Mutating a nanobody against bacterial thioredoxin

The target is bacterial thioredoxin: MSKSVMFFKSKSCPNCKQVEPVFNETIKHYKDNISATTVDITEDVQKAIDNGVMSVPTLIFFKDDIEVKRLTGVVPKDKIIQVIEGL

The starting nanobody, numbered sequentially rather than by an antibody scheme: QVQLQESGGGLVQPGGSLRLSCAASGSIDSSNAVGWYRQAPGKQREPVAISFIFGETVYAEPVKGRFTISRDNAQNKVYLQMNSLKPEDTAVYYCWLRRRSSRPISWGQGTQVTVSS

Every structure and outcome here is a computed prediction, with no laboratory measurement behind it.

What does Ser31Asn/Ile53Leu do to the starting binder? The pair ranks far higher and becomes the reference, the design that later trials build on. In CDR1, residue 31 only grazes target Met54, before and after. In CDR2, Leu53 keeps isoleucine's backbone hydrogen bond and packing with Met54 but leaves target Ser55, while binder Glu56 gains contact with target Ile41. This trial alone cannot divide the credit.

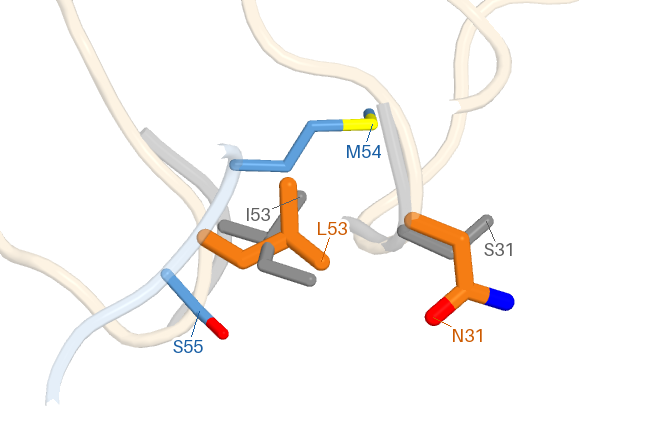
Ile53Leu and Ser31Asn near target Met54 and Ser55, with old side chains gray, new ones orange and target residues blue. Each close-up shows one of several predicted models, with close polar atoms joined by dashes; the discussion ignores those that don't recur across predictions.

How does Ser101Leu fare in CDR3? It ranks far worse. Serine hydrogen-bonds to target Arg70 and the backbone of target Gly52. Leucine has no hydroxyl for such bonds, but the variant has no reliable pose, so the cause is uncertain.

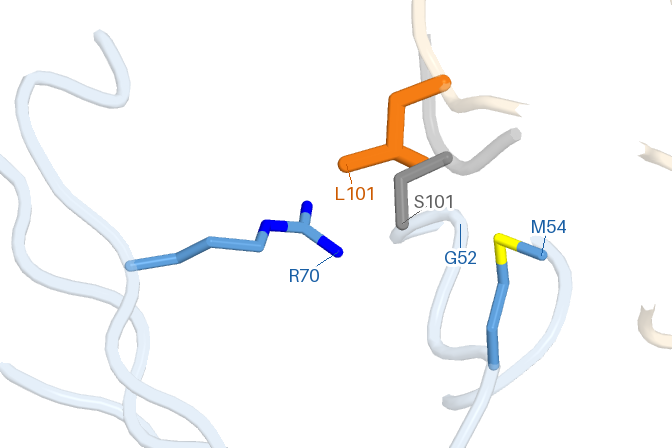
Ser101Leu with target Gly52, Met54 and Arg70.

And Ala33Val in CDR1? The modelled interface improves, and this becomes the reference. Alanine hardly reaches target Met54, whereas valine packs against it, and binder Phe52 gains contact with target Ala48. The added methyl groups probably fill space beside the nonpolar methionine.

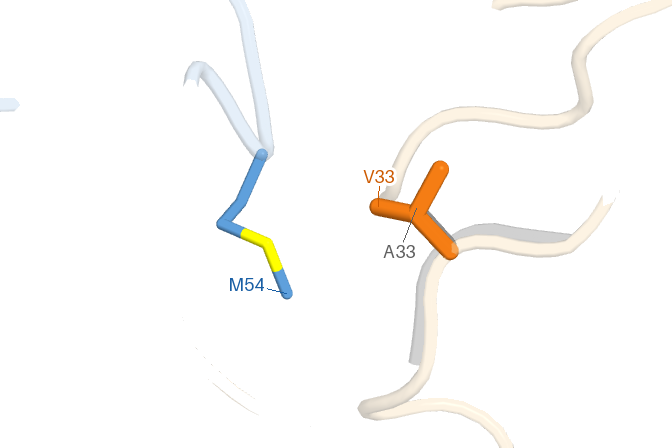
Ala33Val beside target Met54.

What follows from Phe52Tyr/Ile105Met? The pair is predicted to destabilize the complex greatly. In CDR2, Phe52 lies against target Ile41, Val45, Ala48, Val53 and Met54; tyrosine loses Val45 and Ala48. In CDR3, Met105 packs on target Ile49, which isoleucine only brushes, but binder Trp96 loses that residue and binder Ile50 loses Val45. A hydroxyl may suit this greasy patch poorly, though neither mutation is tested alone.

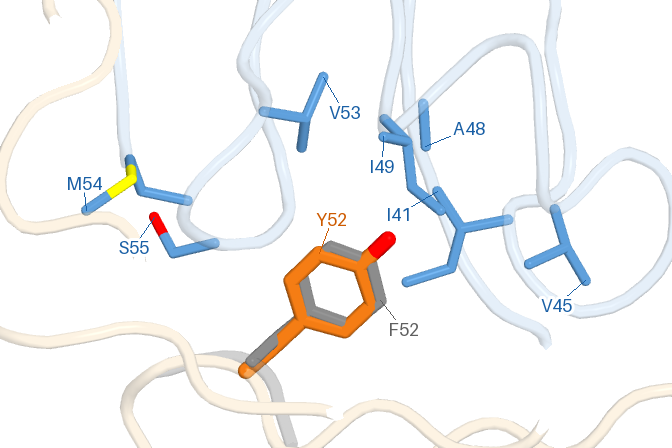
Phe52Tyr among target Ile41, Val45, Ala48, Val53 and Met54.

What about Phe52Ile/Ser101Gln? It ranks much lower, and the binder shifts position. Ile52 meets target Lys69 instead of the hydrophobic patch, while Gln101 trades target Gly52 and Arg70 for Phe62 and a backbone hydrogen bond with Asp65. The aromatic ring may help anchor the original pose, but either mutation could cause the shift.

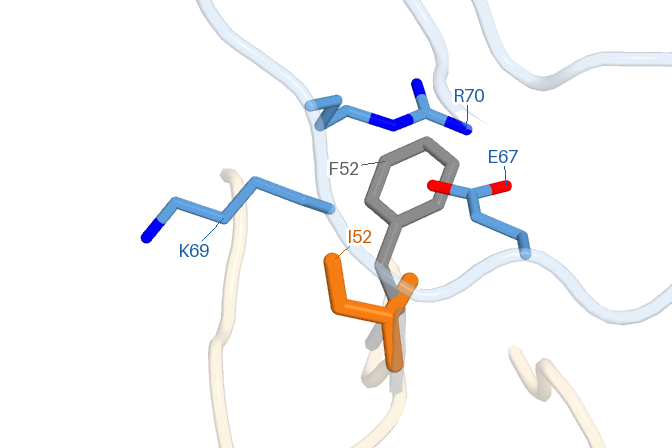
Phe52Ile near target Glu67, Lys69 and Arg70, with the old binder laid onto the new pose.

What does Arg98Tyr do in CDR3? The modelled interface deteriorates sharply. Arginine hydrogen-bonds to the backbone of target Ile49 and packs on target Gly52 and Met54. Tyrosine packs against these residues without that bond, and binder Ser101 loses its own hydrogen bonds. Arginine's long, hydrogen-donating side chain may help position the loop.

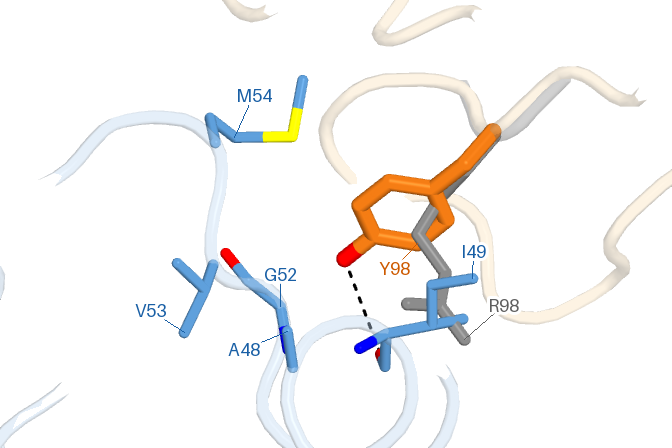
Arg98Tyr near target Ile49, Gly52 and Met54, with the old binder laid onto the new pose.

How does Phe54Met/Arg98Gln compare? It ranks lower. In CDR2, the binder's Phe54 rests on target Ser55, which methionine scarcely reaches. The shorter Gln98 keeps target Met54 but loses Gly52 and the bond to Ile49. Either loss could account for the decline.

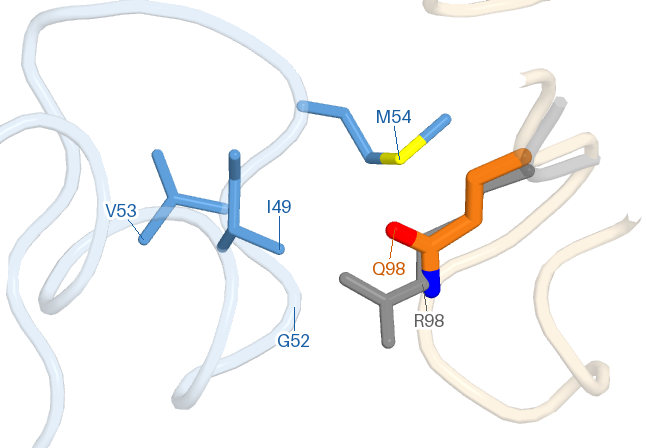
Arg98Gln with target Ile49, Gly52, Val53 and Met54.

What happens with Ser101Phe? It is predicted to be neutral, and the reference stays. The ring packs against target Gly52 and Arg70, perhaps compensating for serine's hydrogen bonds to them. Neither bulk nor the missing hydroxyl, then, is enough to explain the leucine result.

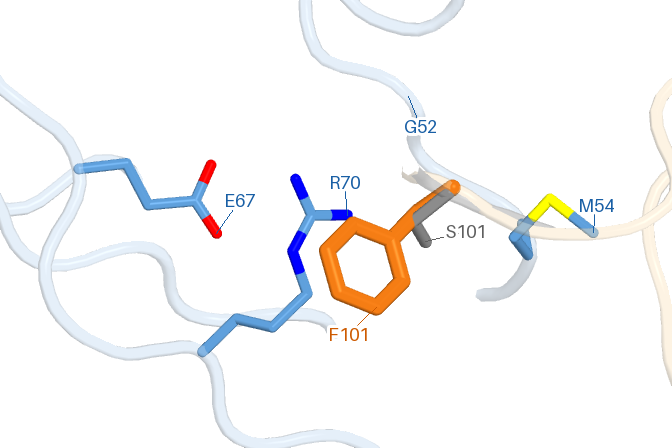
Ser101Phe with target Gly52, Met54, Glu67 and Arg70.

Where does Val33Tyr rank? Far below the reference, with no dependable pose. Valine packs on target Met54, and since it outranks both alanine and tyrosine, the space there probably accommodates a modest side chain but not a large ring.

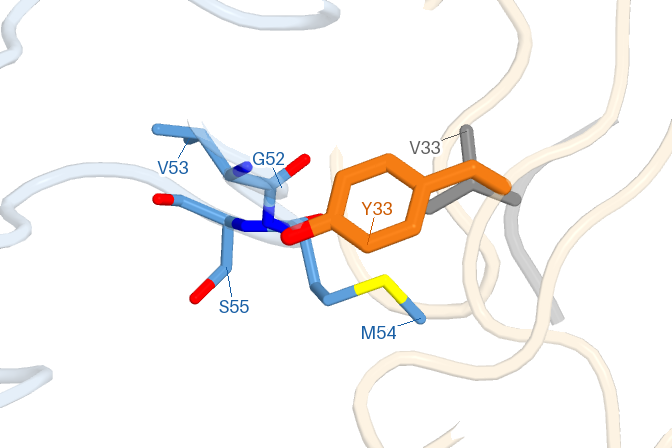
Val33Tyr near target Gly52, Val53, Met54 and Ser55, with the variant laid onto the earlier design's pose.

What comes of Val58Ile/Ser101Gly? The pair is predicted to be strongly deleterious. In CDR2, Ile58 touches target Ile41, Thr42 and Val45 just as valine does. Gly101 gives up serine's hydrogen bonds and makes no lasting target contact. That is the visible loss, although the larger residue at 58 may contribute.

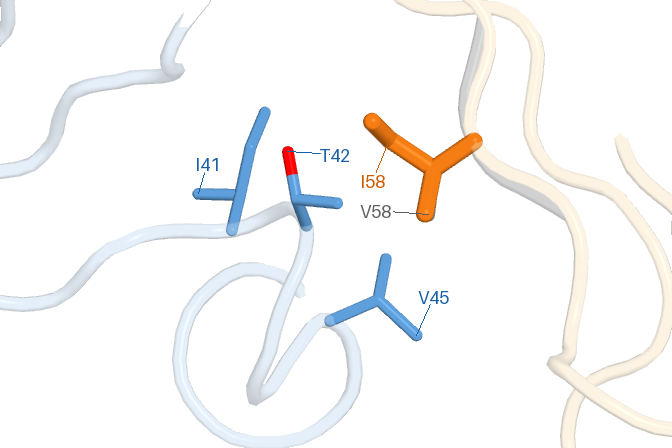
Val58Ile against target Ile41, Thr42 and Val45.

How does Leu53Ile/Arg98Leu fare? It ranks much worse. Ile53 keeps the backbone bond to target Met54 and adds contact with target Ser55. Leu98 still packs on target Gly52 and Met54, but its side chain cannot hydrogen-bond to Ile49. As with tyrosine at 98, binder Ser101 also loses its bonds.

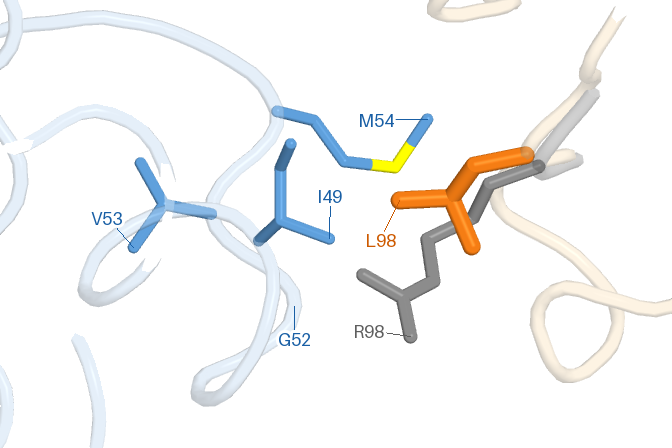
Arg98Leu with target Ile49, Gly52, Val53 and Met54.

And Leu53Ile/Arg98Ser? This too ranks far lower. No trustworthy pose emerges, so the new contacts are unknown. Serine is probably too short to reach the backbone of target Ile49 as arginine does, but the mutation at 53 comes with it.

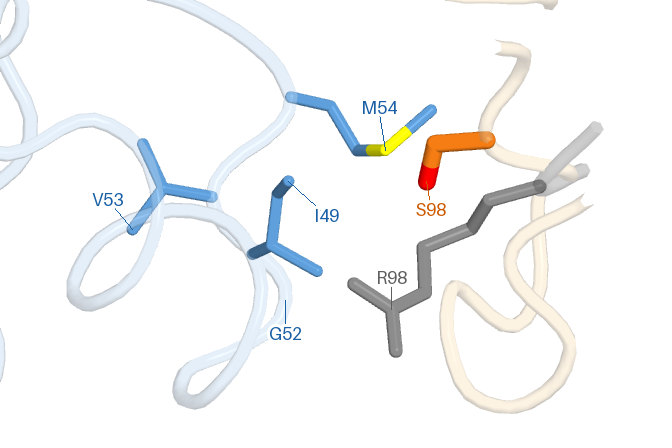
Arg98Ser with target Ile49, Gly52, Val53 and Met54.

What does Leu53Ile do alone? It is predicted to destabilize the complex. Isoleucine retains the backbone bond and packing with target Met54 and adds Ser55, so the contacts do not explain the drop; branching next to the backbone may fit less well. The result suggests that leucine contributes to the first trial's gain, and that replacing Arg98 adds a cost in the preceding two trials.

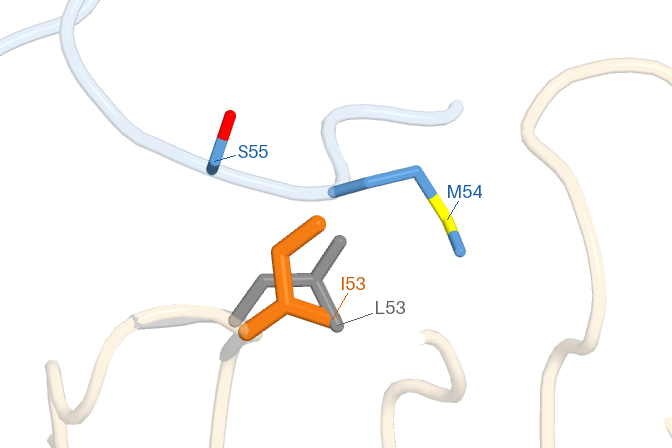
Leu53Ile beside target Met54 and Ser55.

What is the effect of Ile50Phe/Ser101Gly? The modelled interface deteriorates. In CDR2, Phe50 packs on target Val45 and Ile49 as isoleucine does, but the binder's framework Tyr37 loses Ile49, and Gly101 again has no steady partner. The decline is milder than with Val58Ile/Ser101Gly, so the accompanying mutation seems to matter.

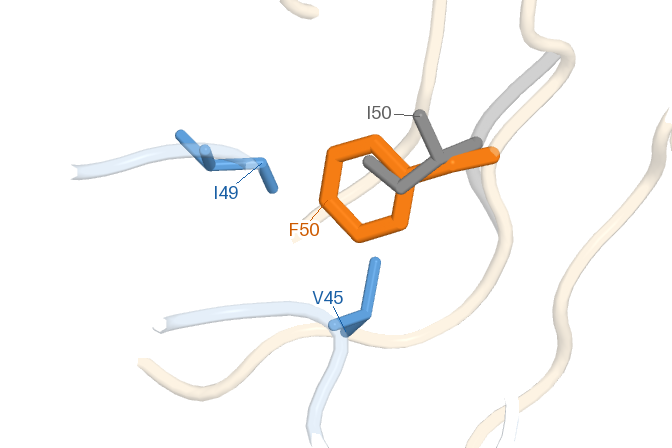
Ile50Phe against target Val45 and Ile49.

How about Ile105Gln? Its rank is essentially unchanged, and the reference stays. Both side chains only skim target Ile49, which may be why a polar residue is tolerated. Binder Tyr37 loses its hydrogen bond to target Gln46 at no evident cost.

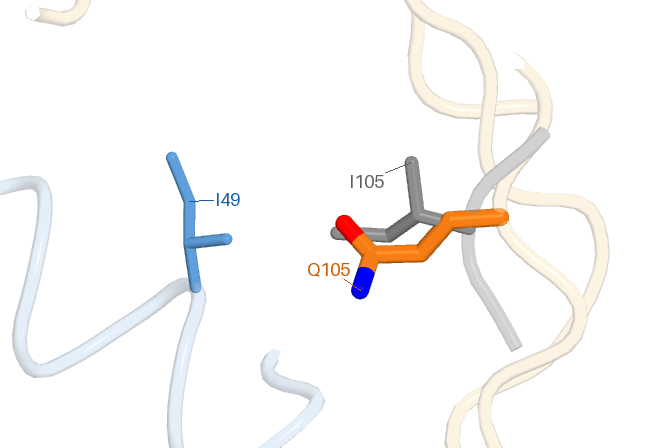
Ile105Gln near target Ile49.

What does Asn31Phe/Ile50Met bring? It is predicted to be highly deleterious, and no convincing pose is found. The pair puts a large ring at the edge of target Met54 and a flexible chain where isoleucine packs on target Val45 and Ile49. Their effects cannot be separated.

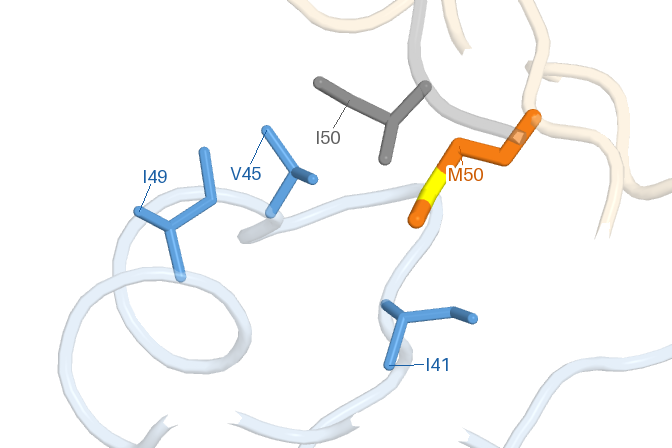
Ile50Met with target Ile41, Val45 and Ile49.

Where does Leu53Gln/Val58His land? It ranks far worse. Gln53 keeps the backbone bond to target Met54 and adds a hydrogen bond to target Ser55. His58, however, keeps only Val45 of valine's target partners, and binder Ile50 and Phe52 lose target Val45 and Val53 respectively. A larger, polar ring may disturb this hydrophobic cluster, though glutamine could share the blame.

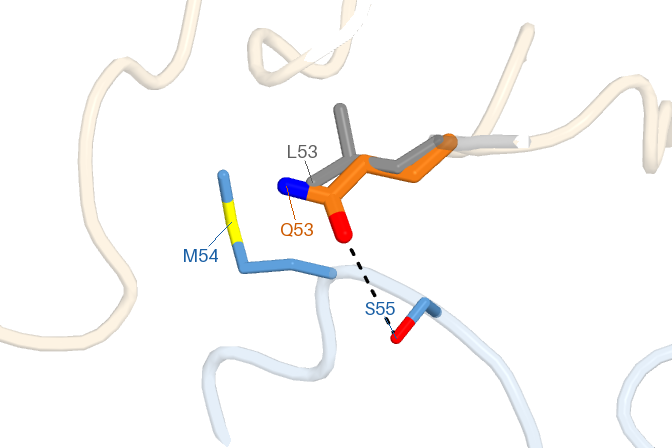
Leu53Gln beside target Met54 and Ser55.

What happens with Val33Ala/Leu53Gly? The design ranks lower. Ala33 still touches target Met54, and Gly53 keeps the backbone bond to it but loses leucine's packing. Less nonpolar surface around that methionine is a likely cause, in line with the earlier gain from valine.

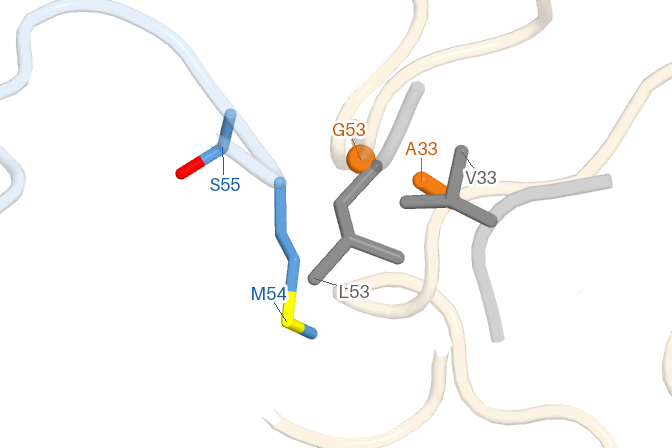
Leu53Gly and Val33Ala near target Met54 and Ser55.

The best design overall carries Ser31Asn/Ala33Val/Ile53Leu, ranks far above the start and has a confidently predicted interface: QVQLQESGGGLVQPGGSLRLSCAASGSIDSNNVVGWYRQAPGKQREPVAISFLFGETVYAEPVKGRFTISRDNAQNKVYLQMNSLKPEDTAVYYCWLRRRSSRPISWGQGTQVTVSS

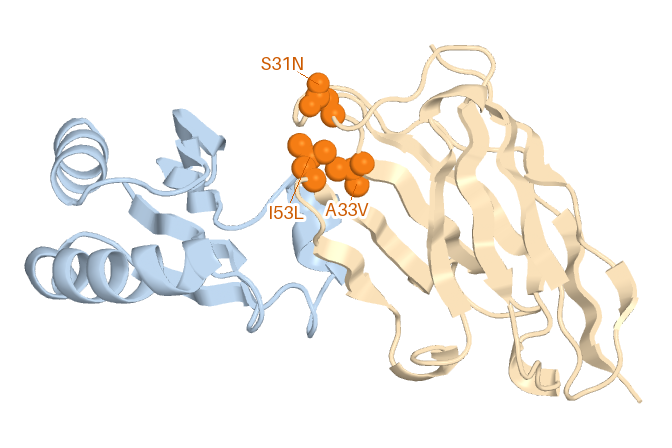
The final complex, target pale blue and binder pale orange, with side chains that differ from the start as orange spheres.

What does this target want from a binder? The predictions favor close nonpolar packing around target Met54, with valine at binder position 33 and leucine at 53, whose backbone also bonds to that methionine. They favor keeping binder Ile50, Phe52 and Val58 over the patch formed by target Ile41, Val45, Ala48, Ile49 and Val53, although these positions are only varied in pairs. Binder Tyr37, Pro47, Glu56 and Trp96 add contacts but are never mutated.

In CDR3, the predictions favor arginine at 98, able to reach the backbone of target Ile49, and at 101 either a hydrogen-bonding serine or a packing phenylalanine against target Gly52 and Arg70. Position 105 tolerates glutamine. They argue against tyrosine at 33 or 98, isoleucine at 53 and leucine at 101 and, less certainly, against glycine at 101 or polar groups in the hydrophobic cluster.